Interviewer: The target is a tetratrico peptide repeat group 5 domain-containing protein from Cytobacillus: MQDEIMEALRLRKQGEWLLSNQLFLKMLESFPDDANLLYQSAWSYDLLGEERKAVPLYEKAIQKGLKEDLEGAYIGLGSTLRTLGEYEKSKAVLEEGFHQFPHNGALVTFLAMTLYNLGEHELAMNHLLRLLANTSRDESITAYQEAIHFYREQLNKTWE

The starting nanobody, numbered sequentially along its chain, is: EVQLVESGGGVVQPGGSLRLSCAASGFTVSNVLMYWYRQAAGIERELIARISVSGTTNYVDSVKGRFTISRDNSENTMYLQMNSLRAEDTGLYYCAKGSPSPHPGSELIWGQGTLVTVSS

Co-folded model of the target and the binder:
């Protein structure tokens, strides 16, 4: 199994995404509850633009206790659900991922995109501005860090 | 080595048609997700059409019903049939391979583009 996984990953790196997907699915027939195989199979469907096939595999990978790259599985599932227009499901997944991995800027970035799709624009902006202020290396941004934090929680407030 | 070469661009009157080709080498067009993008002067490239490995096609609203993406696996070539062309369709047209997946290693690879000019 390890040699077959390495071959499927080699094919993925070479851009042979269909062949890589086929190998992962073959291995999954033999090991249907293997969390990593489920995750790698979901990833391979995403690469092929087969988002509806990817979703149940991501979900099962998480359910079966995926450990390696669990942050990536939340991002992948959340983003894939968003591209399918399943915005409420995407939000729930990305919120759970963010709760477990609050330091992961990619998770909150994808959550903000889904919040935008749901019309929760203020919360989406809050998340992105917090991330921008906390992680930017652009000195012109960090010079305004305190102002960004002050306004991100009160974007609609007007001051007379 | 992965290469994409667009062709078939040109000057056409409004209401006219063009067929763009994207000849691929170094990979098989039916084994990956493929796209058409366009870029009008002074703006960023915009996605206009995609075709999945299974052959499912998707289009942005501005081209839906007028443009058709297809592929010919024997020629390893993707096509964009553009009908009922409008002035706002003017721009550089790029084919690309890649994935919208957020996972690493899914970056888009582009051709050089072919110019389409719609003018009276």

Designer: All the structures and binding effects here come from computation, not measurement.

Interviewer: How would Leu33Trp, in the binder's CDR1 loop, change the interaction with the target?

Designer: It is predicted to weaken it. Leu33 rests against the target's Gly49, and with tryptophan there is no reliable bound arrangement. Glycine has no side chain, so the binder meets the target's backbone here, probably with too little room for a double ring.

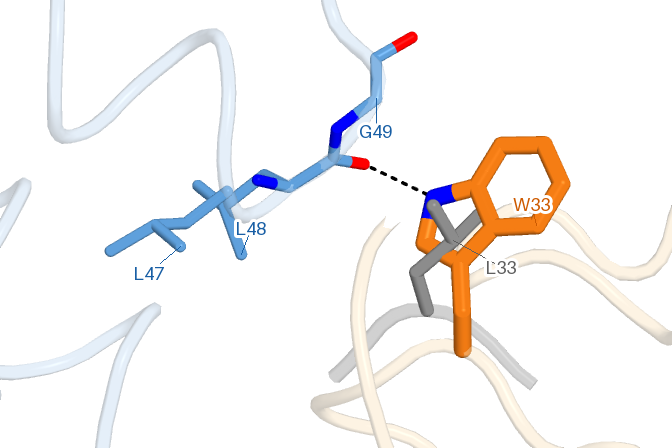
Leu33Trp near target Leu47, Leu48 and Gly49, with the old side chain gray, the new one orange and target residues blue. The close-ups each come from a single predicted structure, whose polar contacts are dashed; the description keeps to bonds found in a majority of the models.

Interviewer: Does Ser52Thr, in CDR2, improve the fit at the interface?

Designer: No, predicted binding is about the same. Serine only grazes target Leu48, Gly49 and Glu50, and threonine makes no lasting contact. The binder's Thr28 and Asn31 gain hydrogen bonds to target Glu16, while its Leu33 leaves Gly49 and its Arg50 loses a hydrogen bond to Gly49 and a salt bridge to target Glu51. These shifts may cancel out.

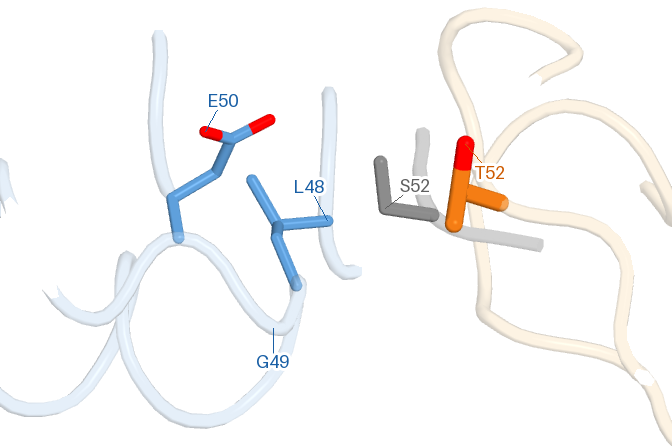
Ser52Thr beside target Leu48, Gly49 and Glu50.

Interviewer: Up, down or flat: binding after His103Trp, in CDR3?

Designer: Flat, as modelled. Histidine sits against target Tyr39, Trp43 and Gly72 and hydrogen-bonds to Tyr58. Tryptophan keeps those neighbors, trades the bond for packing against Tyr58 and reaches Gly76, while binder Ser99 loses contact with target Leu47. The larger ring seems to fit without any net benefit.

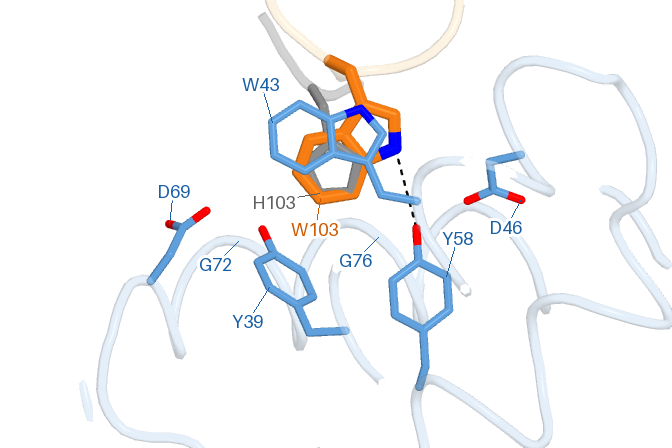
His103Trp among target Tyr39, Trp43, Tyr58, Gly72 and Gly76.

Interviewer: What is the impact of Ser54Asn, in CDR2, on binding strength?

Designer: Computed strength is essentially unaffected. Serine hydrogen-bonds to target Glu50 through both backbone and side chain, whereas asparagine hardly meets it. New contacts may compensate: binder Asn31 bonds to target Glu16, and binder Ser101 settles against target Asp46.

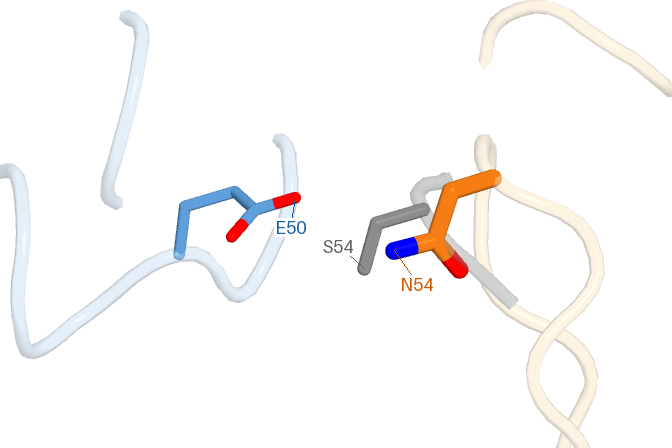
Ser54Asn beside target Glu50.

Interviewer: How would Val53Met, next door, change the interaction?

Designer: It isn't expected to change it. Both hydrophobic side chains lie against target Leu18 and Leu48, so methionine's length finds no new partner. Hydrogen bonds from binder Arg50 to target Gly49 and from binder Ser54 to target Glu50 drop out, at no evident cost.

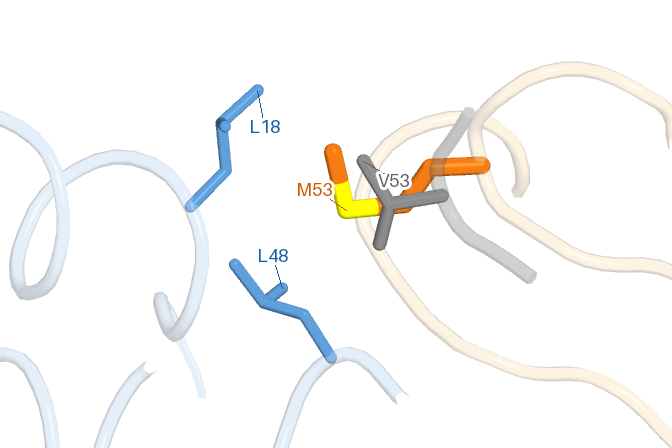
Val53Met with target Leu18 and Leu48.

Interviewer: Does Gly98Arg, in CDR3, improve complementarity?

Designer: No, predicted binding becomes far worse. Glycine just brushes target Trp17, and the arginine variant cannot be placed on the target with confidence. A long, charged side chain may not fit there, or the loop may need a backbone shape that glycine adopts more easily.

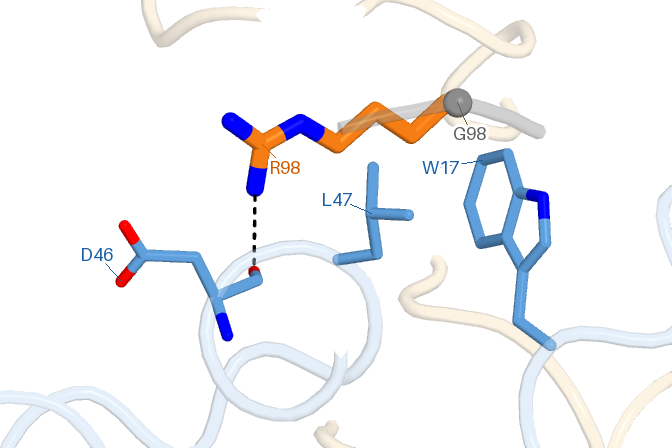
Gly98Arg near target Trp17, Asp46 and Leu47.

Interviewer: Is binding up, down or flat after His103Asp?

Designer: Down, in the prediction. Histidine nestles among the target's Tyr39, Trp43 and Tyr58, whereas aspartate yields no trustworthy complex. A short, negative side chain likely gives up the ring packing and is costly to remove from water among those aromatic residues.

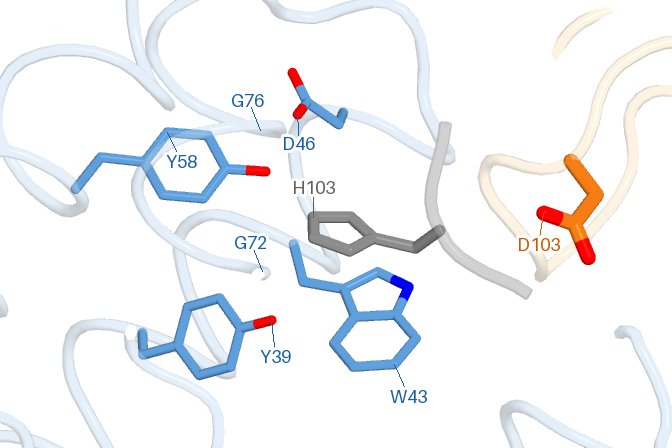
His103Asp, laid onto the earlier design's pose, with target Tyr39, Trp43, Asp46 and Tyr58.

Interviewer: What does Val53Thr do to binding strength?

Designer: Modelled strength stays about level. Threonine has valine's shape, with a hydroxyl replacing one methyl. It gives up the packing against target Leu18 and Leu48 and only skims Leu48 and Glu50, while binder Arg50 and Ser54 each lose a hydrogen bond. That hydrophobic contact apparently contributes little.

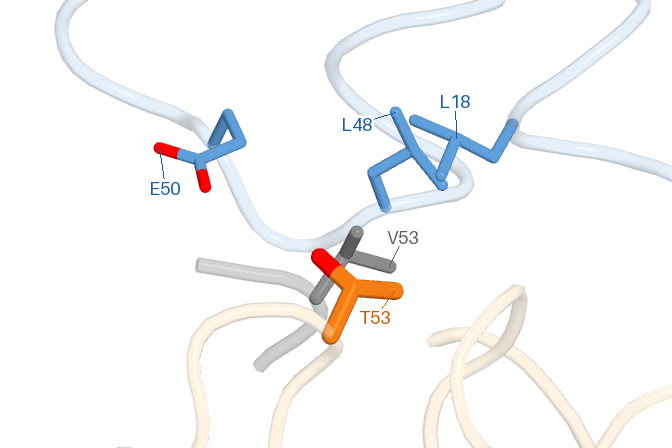
Val53Thr near target Leu18, Leu48 and Glu50.

Interviewer: How would His103Phe alter the interaction?

Designer: The prediction is that it wouldn't. Phenylalanine cannot make histidine's hydrogen bond to target Tyr58, but it presses against that ring, along with Tyr39, Trp43, Gly72 and Gly76. With histidine, tryptophan and phenylalanine alike and aspartate worse, I infer that an aromatic ring matters more than the bond.

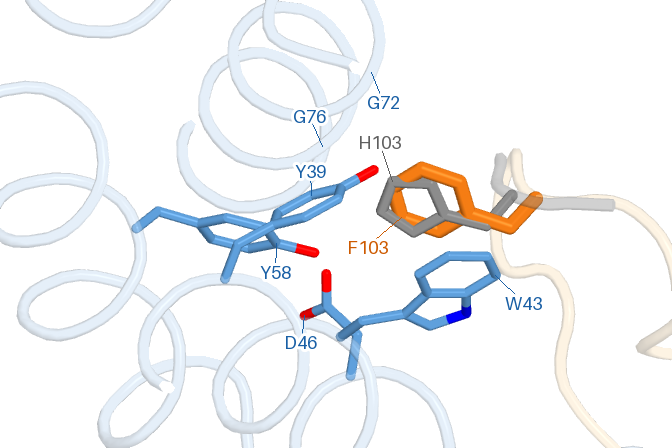
His103Phe among target Tyr39, Trp43, Tyr58, Gly72 and Gly76.

Interviewer: Does Ser54Lys make a better match with the target?

Designer: No, computed binding is about unchanged. Lysine lies along target Glu50 without serine's hydrogen bonds, and it comes near the target's Lys53, whose like charge may offset any attraction. Binder Asn31 gains a hydrogen bond to target Glu16, while binder Arg50 loses its bond to Gly49.

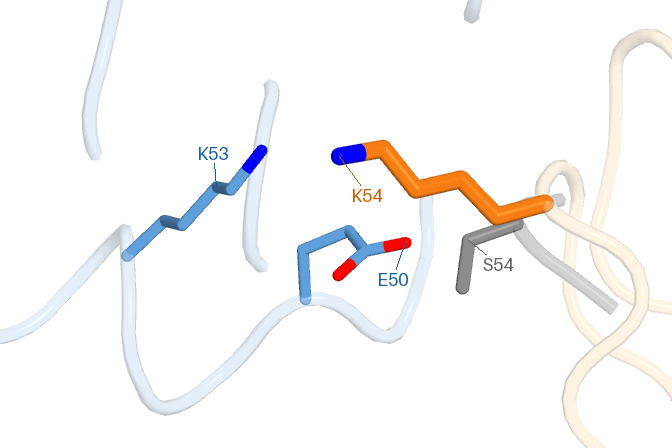
Ser54Lys with target Glu50 and Lys53.

Interviewer: Up, down or flat after Pro104Leu, in CDR3?

Designer: Predicted binding is flat. Proline makes only glancing contact with target Trp43, while leucine rests on both Trp43 and Leu47. The added hydrophobic contact brings no clear gain, and the contacts don't say why. The starting nanobody remains the best design so far.

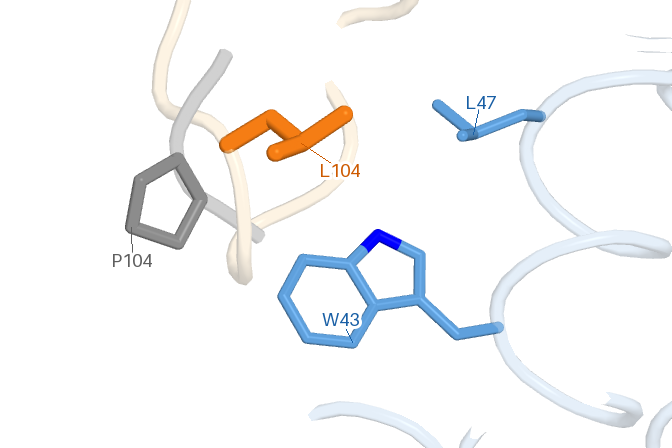
Pro104Leu beside target Trp43 and Leu47.

Interviewer: What impact does Ser52Asn have on binding strength?

Designer: Predicted strength increases. Where serine scarcely reaches the target, asparagine fits against its Gly49 and hydrogen-bonds to that residue's backbone, with no contacts lost elsewhere. Its amide seems to span a gap that serine and threonine cannot. Ser52Asn is carried forward in the best design so far.

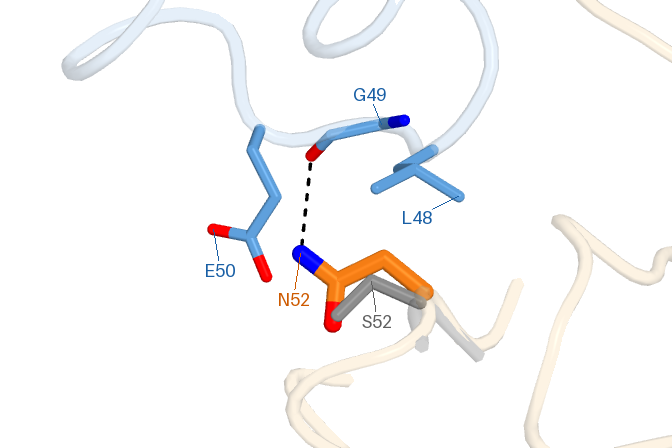
Ser52Asn beside target Leu48, Gly49 and Glu50.

Interviewer: How would Asn52Arg then change the interaction?

Designer: It is expected to weaken it, so Asn52 stays. Arginine keeps the bond to target Gly49 and adds a salt bridge to Glu50, but binder Arg50 loses its links to target Gly49 and Glu51. Binder Leu33 shifts from target Gly49 to Leu48, and binder Thr28 and Asn31 bond to target Glu16. Two nearby arginines may crowd or repel each other, though Ser52Thr loses the same Arg50 links without penalty, so that loss cannot be the whole explanation.

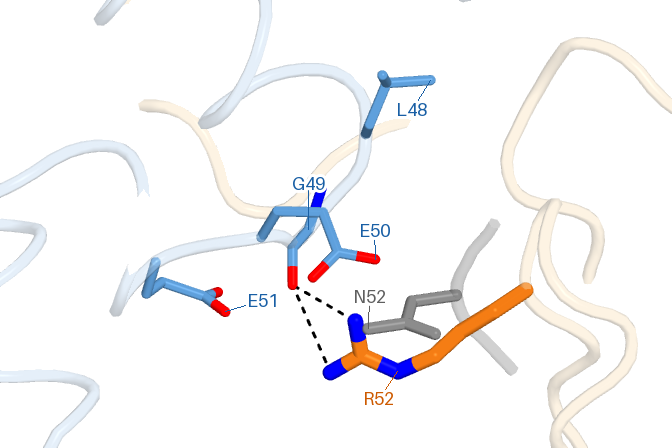
Asn52Arg with target Leu48, Gly49, Glu50 and Glu51.

Interviewer: Does Pro100His, in CDR3, improve complementarity?

Designer: Yes, modelled binding improves, and the mutation joins Ser52Asn. Neither proline nor histidine holds a consistent target contact in this comparison, so direct contacts don't explain it. Binder Pro104 now leans on target Trp43, while binder Asn31 loses a backbone hydrogen bond with target Leu18. Removing a rigid proline may let the loop settle better.

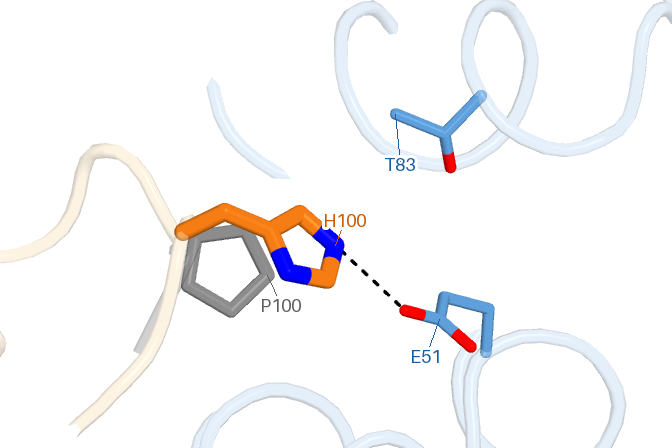
Pro100His near target Glu51 and Thr83.

Interviewer: Up, down or flat: binding after Leu33Ser?

Designer: Up, by the prediction. In the best design so far, leucine lies against target Leu48 and Gly49. Serine instead hydrogen-bonds to the backbone of Leu48, and binder Arg50 gains packing against Gly49. Together with the tryptophan result, this suggests that a small, polar side chain suits this stretch of backbone. Leu33Ser is kept too.

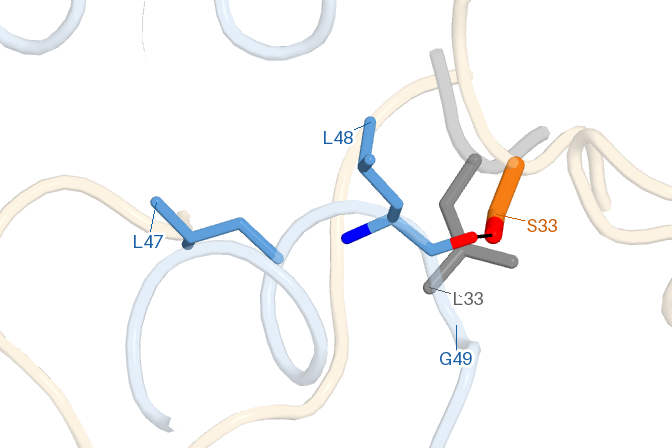
Leu33Ser beside target Leu47, Leu48 and Gly49.

Interviewer: What is the effect of Asn52Ile on binding strength?

Designer: Computed strength falls sharply, so asparagine is retained. Isoleucine touches target Gly49 and Glu50, but its side chain cannot make asparagine's hydrogen bond. Binder Arg50 also loses its hold on Gly49, and binder Ser54 its backbone bond to Glu50, although binder Val53 gains contact with target Leu18. A branched, nonpolar group probably disrupts this polar network.

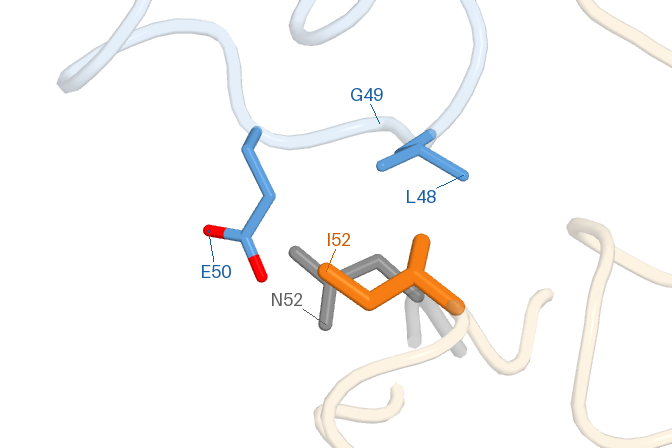
Asn52Ile beside target Leu48, Gly49 and Glu50.

Interviewer: How would Arg50Lys, in CDR2, change the interaction?

Designer: It is predicted to weaken it greatly, and Arg50 stays. Arginine lies against target Gly49, hydrogen-bonds to its backbone and forms a salt bridge with Glu51. Lysine keeps the charge but only just reaches Glu51, and new packing between binder His103 and target Tyr58 doesn't make up the difference. In this design, arginine's reach and its flat group of hydrogen-bond donors appear to matter beyond charge alone.

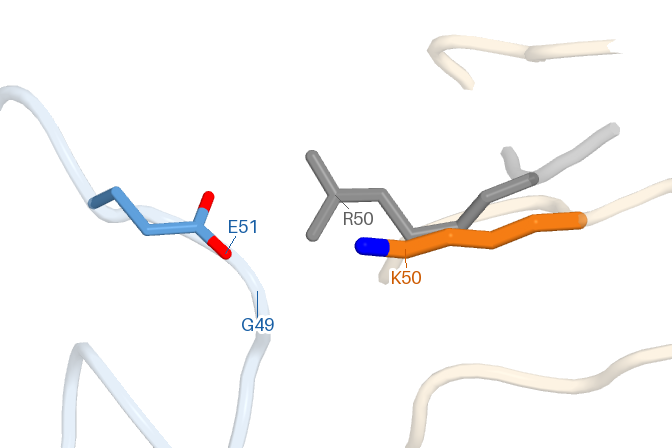
Arg50Lys with target Gly49 and Glu51.

Interviewer: Which design is best overall?

Designer: The one combining Leu33Ser, Ser52Asn and Pro100His. It is predicted to bind far better than the starting nanobody, and its interface is modelled with confidence. Its sequence is: EVQLVESGGGVVQPGGSLRLSCAASGFTVSNVSMYWYRQAAGIERELIARINVSGTTNYVDSVKGRFTISRDNSENTMYLQMNSLRAEDTGLYYCAKGSHSPHPGSELIWGQGTLVTVSS

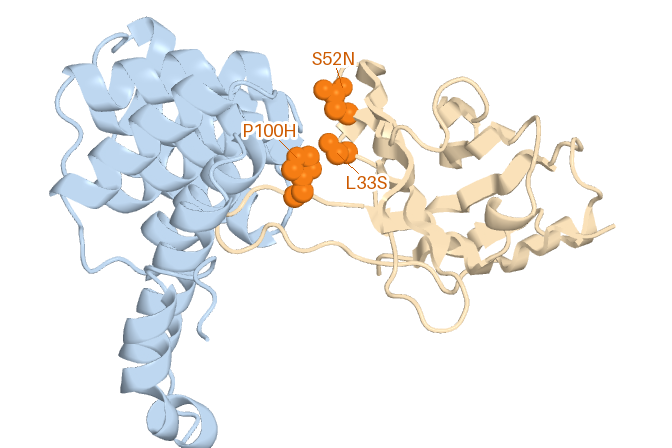
The whole final complex, with the target pale blue, the binder pale orange and the side chains that differ from the start as orange spheres.

Interviewer: What does this target want from a binder?

Designer: The predictions favor well-placed polar groups along the target's stretch from Leu48 to Glu51. On the binder, that means a small serine at 33 bonding to the Leu48 backbone, asparagine at 52 bonding to the Gly49 backbone, and arginine at 50 linking Gly49 and Glu51. Binder Val53 and Ser54 also meet this stretch, but tolerate the replacements tried.

In CDR3, they favor an aromatic ring at 103 among target Tyr39, Trp43 and Tyr58, glycine at 98, and histidine over proline at 100. That histidine hydrogen-bonds to target Glu51 in the final model. Binder Pro102 rests on target Ile75, Ser79 and Phe110, binder Ser99 meets target Trp17, Asp46 and Leu47, and CDR1's Asn31 touches target Leu18, though no trial tests alternatives at those positions.

The predictions argue against bulk at binder position 33, arginine at 98, aspartate at 103, isoleucine or arginine at 52, and lysine at 50. They give little reward for extra hydrophobic contact alone, and favor side chains sized to hydrogen-bond with the target's backbone.